# Fitting a minibinder to ribosomal protein bL25

How does a small protein grip a surface where oily side chains, charged groups and exposed backbone lie side by side? Burying nonpolar surface is generally favourable, but a polar group stripped of water needs a new partner. Our 85-residue minibinder faces this problem on large ribosomal subunit protein bL25 from Blattabacterium.

Target sequence: MNNMKYINIYGKKRNIGKKAVRSIRFSGEVPCVLYGKNINIPFSTALESFKNLIHTTLNWVNIQIEGERTNINAIQKEIQLDPISERILHADFCKIEDNKPITLEIPVKTFGMPIGVSRGGEYYSPIRKLKVKALPSYFPEYIKLDISRLNIGEKITVKDISKKEYTILHPINTLIARVKHSRTTTTTTNSSKSSQDEKKD

Starting binder: MRRGELSFWFFELTEEQLRRVYRRSKRDADKLEATGDYDVRLRVERYRSSDTGEIRYDLEVMFRKKSLNAKPIPVSFGDPSEINQ

Folding the sequences together gives this model.
């Protein structure tokens, strides 16, 4: 995973509220928040600072706020875009330290159509994100999971996706995804066996 | 969209690859939705690759089953053959 590049952002503290935010956007700037343990700094930065940060994935930044002597390393959390103009409406940043592990919730993104679903099974995945602990440079943007091999009755657990680069903070046998046998349309309404459910008894 | 909702992705597509995969996925989604068995949504994410610096796309195909007797989803939805160029 190669995501070590910090992009420099220069900003200035801003006032809060609808009128202040409108004024900031009118002047061609983006309202932002830098937050973390014991820190919450609303700031603004020029729209040009985002030309290298034009997508919603993880972006590592170094933020210098005017009047402050200390730069703060942070991860971009959320950028809100106008869907028509693609203008950046706001951005959130979370403080980090390069040499200290941090814990982030990382989405799990699957690829492939499970063979079990194509054979009539029912896909079941109780977890959409996983808590991951790693040094900032080792974080993936998401955890890729190949589900194409899942047949009916098979499952994928945390054990199956573990890697050296980062630590998944869930028990090793935690269920990530499985394909279950399909239920019949004659869902039993309170009985283990009933009229239209005699398919197996 | 919680448990039981199937979603899968195609990753790191070029614009040309996205066009091909999206076209096929949309066609197959429309056909699948016409059966009444599923709702299918497609979502595209555009980004600059940290590895190459080039613009890339991820495509998500999301399925919501509408019927307990829904026909199986075709394997072709997850077929990567059109993106490996």
């Amino acid at each position: 995973m190669n995501n070590m590049k910090y992009i420099n952002i220069y900003g200035k503290k801003r006032n809060i509220g609808k009128k202040a935010v409108r004024s900031i956007r009118f002047s061609g700037e983006v309202p932002c928040v830098l937050y973390g343990k014991n820190i919450n700094i609303p700031f603004s930065t020029a729209l040009e600072s985002f030309k290298n940060l034009i997508h919603t994935t993880l972006n590592w930044v170094n933020i210098q706020i005017e009047g402050e002597r200390t730069n703060i390393n942070a991860i971009q959390k959320e950028i809100q875009l106008d869907p028509i103009s693609e203008r950046i409406l706001h951005a959130d940043f979370c403080k980090i330290e390069d040499n200290k592990p941090i814990t982030l919730e990382i989405p799990v993104k699957t690829f492939g159509m499970p063979i079990g679903v194509s054979r009539g099974g029912e896909y079941y995945s109780p977890i959409r994100k996983l808590k991951v602990k790693a040094l900032p440079s080792y974080f993936p943007e998401y955890i890729k999971l190949d589900i194409s091999r899942l047949n009916i009755g098979e499952k994928i657990t945390v054990k199956d996706i573990s890697k050296k680069e980062y630590t998944i903070l869930h028990p090793i046998n935690t269920l990530i995804a499985r394909v279950k046998h399909s239920r019949t349309t004659t869902t039993t309404t309170n009985s283990s066996k009933s009229s239209q459910d005699e398919k197996k008894d | 969209m919680r448990r039981g909702e199937l979603s899968f992705w195609f990753f790191e597509l070029t614009e040309e690859q996205l066009r091909r995969v999206y076209r096929r996925s949309k066609r197959d989604a429309d056909k699948l939705e016409a059966t009444g068995d599923y709702d299918v949504r497609l979502r595209v994410e555009r980004y600059r690759s940290s590895d190459t610096g080039e613009i890339r796309y991820d495509l998500e195909v999301m399925f919501r089953k509408k019927s307990l007797n829904a026909k199986p989803i075709p394997v072709s939805f997850g077929d990567p053959s059109e993106i490996n160029q």

Every structure and every effect on binding described here comes from computation rather than experiment. Each trial makes its substitutions in the running best, which is initially the starting binder.

## Trial 1: R3->Y

Binder loop residue R3 rests against target Y124. Does R3->Y strengthen the binder's hold? No, predicted binding gets much weaker, and the variant cannot be placed reliably on the target. Perhaps a rigid ring cannot fit where flexible arginine does.

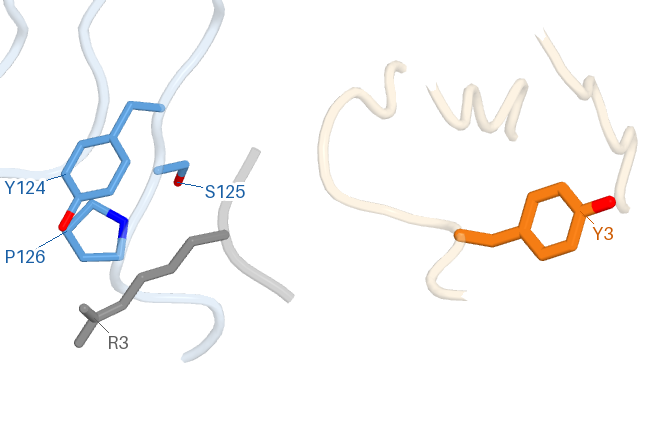
R3->Y overlaid on the earlier pose, with the old side chain gray, the new one orange, and target Y124, S125 and P126 blue. Throughout, dashed lines are the polar contacts of just the one model drawn; the discussion ignores those that don't recur across predictions.

## Trial 2: L6->I and K65->S

In the binder's first strand, L6 nestles against target M113, P114 and Y123, while K65, in its third, grazes target S182. How do L6->I and K65->S affect the thermodynamic favourability of binding? It falls steeply in the prediction, leaving no dependable pose. Isoleucine's branch near the backbone may fit this patch poorly, though either substitution could be responsible.

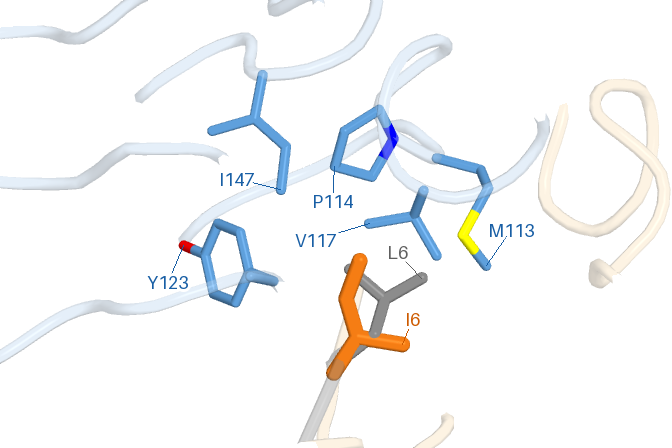
L6->I beside target M113, P114, V117 and Y123.

## Trial 3: G4->Y and P72->A

In the binder's loops, G4 brushes target Y123 and P72 lies against target S118 and G120. Would you expect G4->Y with P72->A to loosen the hold? Yes, the modelled hold loosens greatly, and the binder's placement becomes uncertain. Glycine permits unusual backbone angles and proline restricts motion, so either loss could reshape a loop.

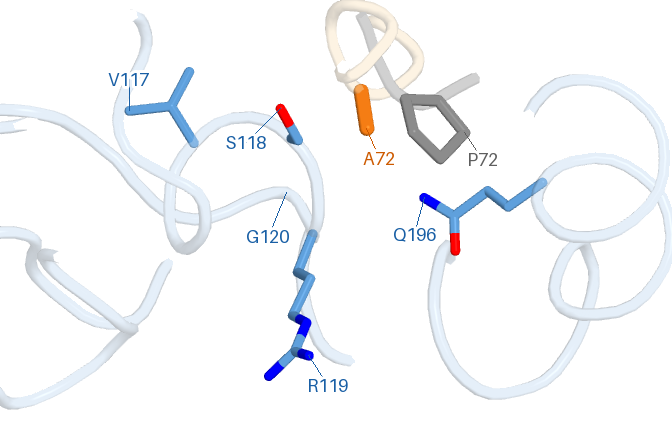
P72->A near target S118, R119 and G120.

## Trial 4: I73->Q

Binder loop residue I73 contacts target M113 and V117 and has a backbone hydrogen bond with target S118. Does I73->Q reduce affinity? Yes, predicted affinity drops sharply, and no convincing complex emerges. A polar amide is probably a poor cover for these nonpolar side chains.

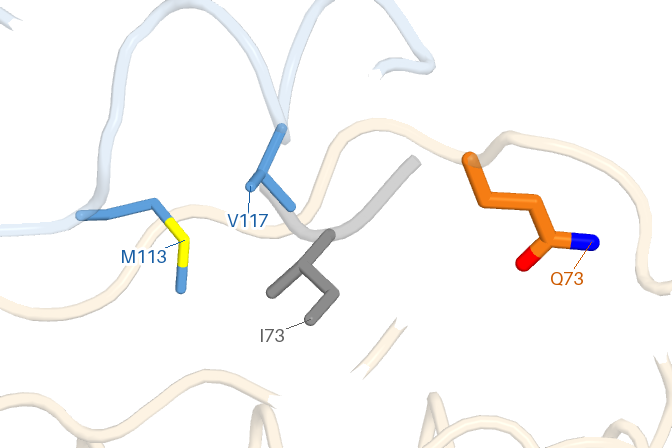
I73->Q overlaid on the earlier pose, beside target M113 and V117.

## Trial 5: L68->P

Binder loop residue L68 only skims target S182 through T185. Does L68->P strengthen the hold? Yes, predicted binding strengthens, and this variant becomes the running best. P68 just brushes target T184, while binder G4 gains a backbone-to-backbone hydrogen bond with target S125. Proline may help indirectly, stiffening the loop and adjusting how the binder sits.

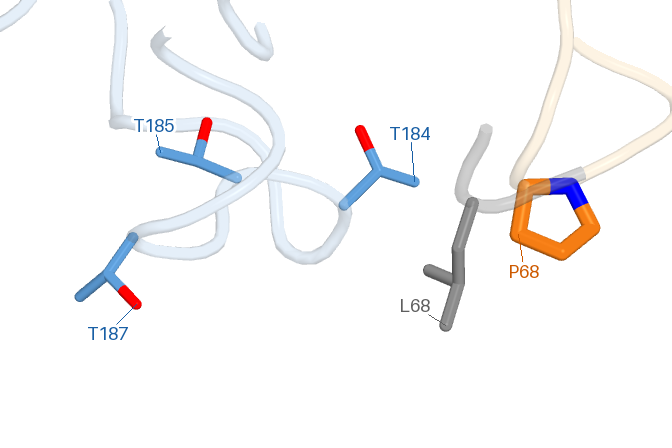
L68->P near target T184, T185 and T187.

## Trial 6: G4->N and P72->Y

Binder G4 now bonds with target S125, and binder P72 still meets target S118 and G120. What do the loop substitutions G4->N and P72->Y do to the favourability of binding? Computed favourability goes far down, with no trustworthy pose. Larger side chains may crowd these loops or alter their shape, but we cannot separate the two effects.

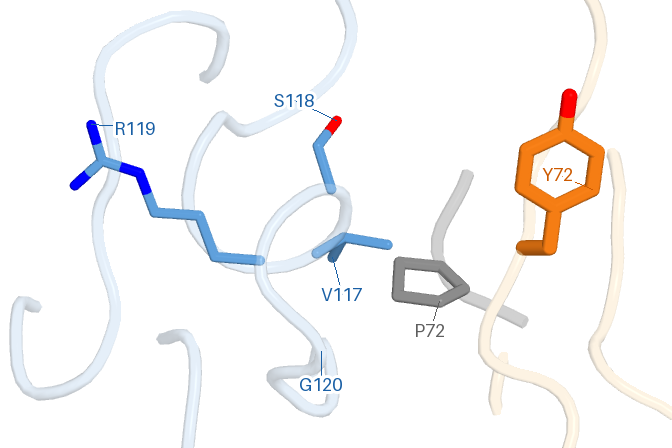
P72->Y alongside target V117 through G120.

## Trial 7: L6->F

Return to L6 in the binder's first strand, against target M113, P114 and Y123. Would you expect L6->F to loosen the hold? Yes, it loosens greatly in the model. The ring keeps those partners and adds target V117, and binder P72 reaches target R119, but binder G4 loses its bond to target S125. Accommodating the ring may shift the neighbouring backbone at a cost in this design.

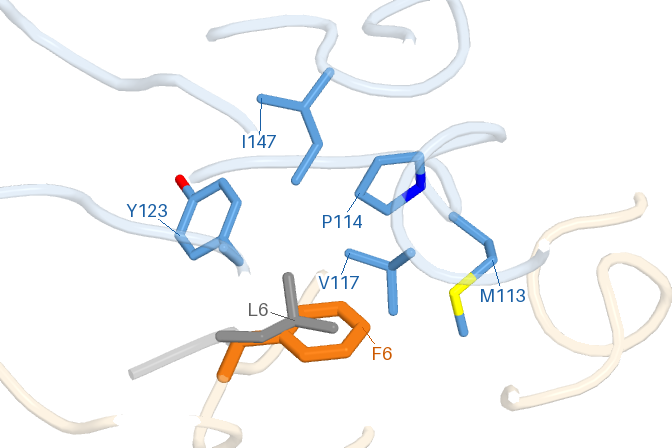
L6->F among target M113, P114, V117 and Y123.

## Trial 8: R48->W and I73->Q

R48, in the binder's second strand, lightly touches target K5, while its loop residue I73 covers target M113 and V117 and bonds with S118. Do R48->W and I73->Q reduce affinity? Yes, expected affinity decreases steeply, and the pose is unresolved. I73->Q is already damaging alone, so we learn little about tryptophan.

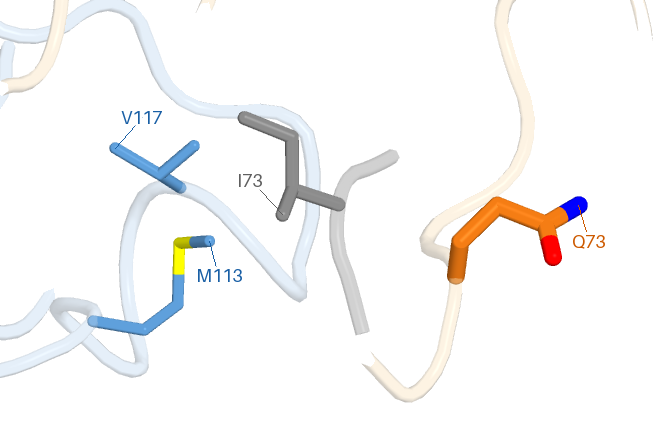
I73->Q next to target M113 and V117.

## Trial 9: I73->R

Stay with binder I73 and its nonpolar target partners, M113 and V117. Does I73->R strengthen the hold? No, modelled binding gets far weaker, without a reliable arrangement of the two chains. As with glutamine, the likely difficulty is a water-loving group facing an oily surface.

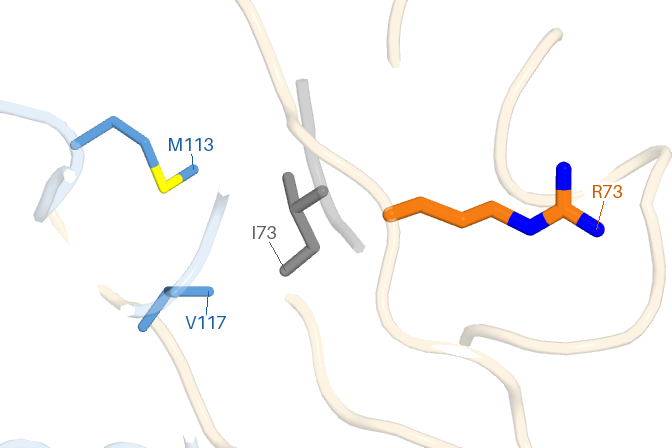
I73->R overlaid on the earlier pose, by target M113 and V117.

## Trial 10: R48->M and D51->R

Binder R48, in the second strand, grazes target K5, and binder D51, in the following loop, grazes target N3. How do R48->M and D51->R affect the favourability of binding? It goes up in the prediction, and both join the running best. Neither new residue makes a persistent target contact here, so contacts do not explain the gain. Removing a positive charge near target K5 is one possibility.

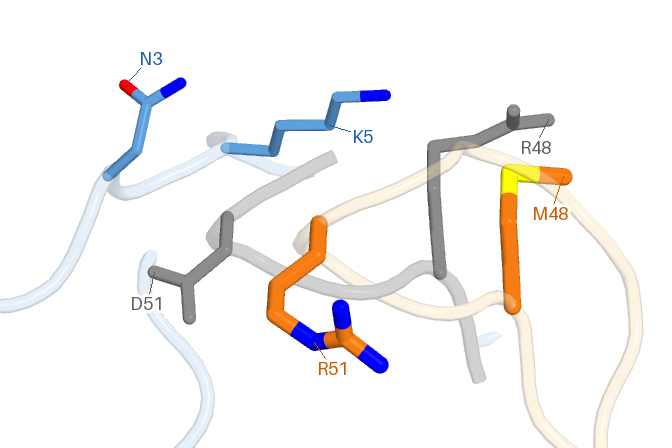
R48->M and D51->R with target N3 and K5.

## Trial 11: L6->F and F11->L

Binder L6 still meets target M113, P114 and Y123, while binder loop residue F11 lies against target K109, F111, Y142 and K144. Would you expect L6->F with F11->L to loosen the hold? No, the predicted hold tightens, and the running best takes both.

L11 keeps the same partners, and F6 adds target V117. Binder W9 and E12 gain packing against target T110 and K144 respectively, and binder R46 hydrogen-bonds to target N52. In exchange, binder G4 and S7 lose their backbone hydrogen bonds to the target, and binder F8 leaves target F111.

Why does this differ from trial 7? A smaller residue at position 11 may let the strand accommodate the ring at 6, although the substitutions now present at 48 and 51 could also matter.

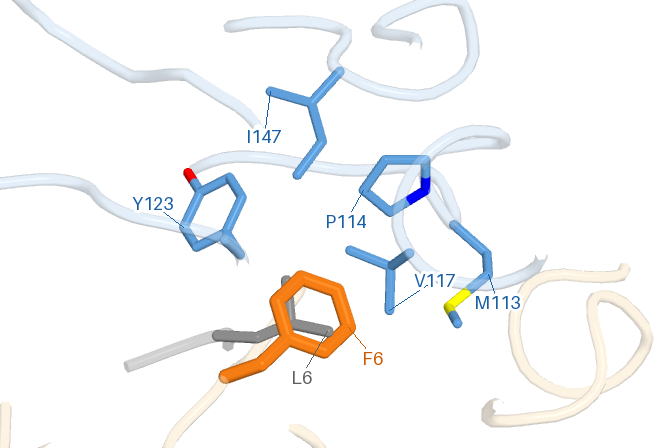
L6->F facing target M113, P114, V117 and Y123.

## Trial 12: E5->D and D58->Y

E5, in the binder's first strand, brushes target Y123. D58, in its third, forms a salt bridge with target K109 and a hydrogen bond with target Y142. Do E5->D and D58->Y reduce affinity? Yes, computed affinity falls sharply. D5 remains peripheral, while Y58 touches both partners without either polar bond. Among other shifts, target Y142 trades a hydrogen bond with binder Y47 for one with binder E12. Losing the carboxylate at 58 is the likelier cause, though it is not tested alone.

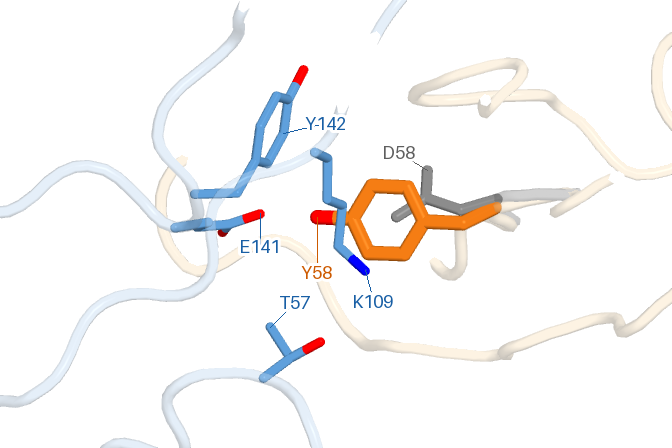
D58->Y near target K109, E141 and Y142.

## Trial 13: F6->D

From the binder's first strand, F6 spans target M113, P114, V117 and Y123. Does F6->D strengthen the hold? No, predicted binding gets much weaker. D6 retains only target Y123, and binder E12 stops packing against target K144. A short, charged side chain probably leaves the hydrophobic patch uncovered.

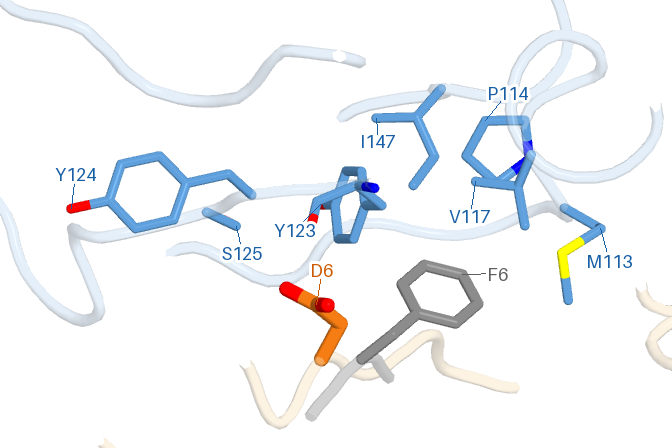
F6->D with target M113, P114, V117 and Y123.

## Trial 14: E16->A and V75->A

E16, in the binder's first helix, has no lasting target contact, and its loop residue V75 skims target M113 and S118. How do E16->A and V75->A affect the favourability of binding? It is essentially unaffected in the model, so the running best stays. A75 keeps the same light contacts, although binder I73 loses its hydrogen bond with target S118. Both replaced side chains appear to contribute little.

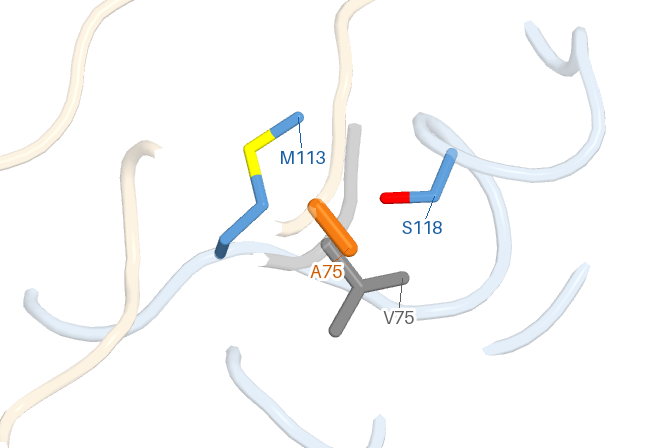
V75->A beside target M113 and S118.

## Trial 15: S50->E and E60->Q

Binder loop residue S50 pairs backbones with target K5 and hydrogen-bonds with target E141. Binder E60, in the third strand, has no consistent target partner. Would you expect S50->E with E60->Q to loosen the hold? Yes, the computed hold loosens greatly. Q60 stays out of contact, while E50 hydrogen-bonds to target W60 but lies close to the negative E141. Binder E12, R46 and M48 also lose contacts with target K144, N52 and I7 respectively. Repulsion and the loss of serine's bonds plausibly explain this, though E60->Q may contribute.

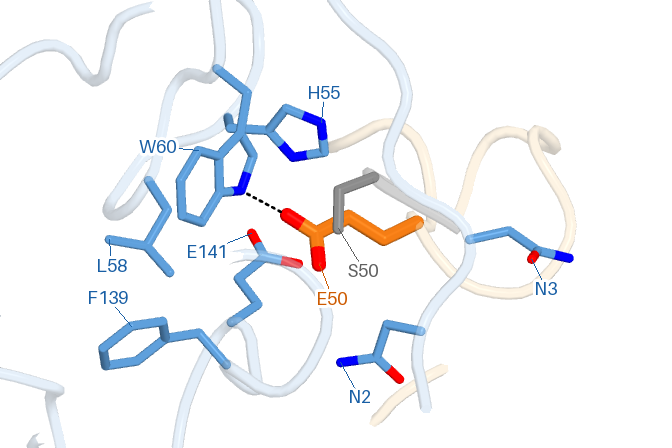
S50->E near target W60 and E141.

## What this target asks of a binder

The overall best comes from trial 11 and carries L6->F, F11->L, R48->M, D51->R and L68->P. It is predicted to bind far better than the start, with a confidently modelled interface.

Final binder: MRRGEFSFWFLELTEEQLRRVYRRSKRDADKLEATGDYDVRLRVERYMSSRTGEIRYDLEVMFRKKSPNAKPIPVSFGDPSEINQ

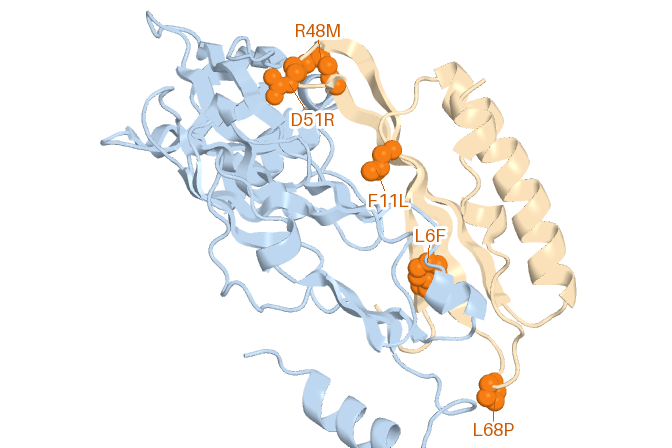
The final complex, with the target pale blue, the binder pale orange, and side chains that differ from the start as orange spheres.

The predictions favour hydrophobic cover around target M113, supplied by binder F6, F8 and I73, with P72 against the adjoining target loop. Binder W9 pairs its backbone with target T110, and binder L11 meets target F111 and Y142. Phenylalanine at 6 is favoured only in the later combination that includes leucine at 11.

Around this core, the favoured design has acidic E45 and D58 facing target K109, acidic E12 facing target K144, and small, neutral S50 beside target E141. It also keeps P68 and the M48 and R51 pair, whose benefits are less directly explained.

The predictions argue against polar or charged side chains at binder position 73, aspartate at 6 and tyrosine at 3. On the weaker evidence of paired substitutions, they also discourage replacing binder G4, P72 or D58, or placing a negative charge beside target E141.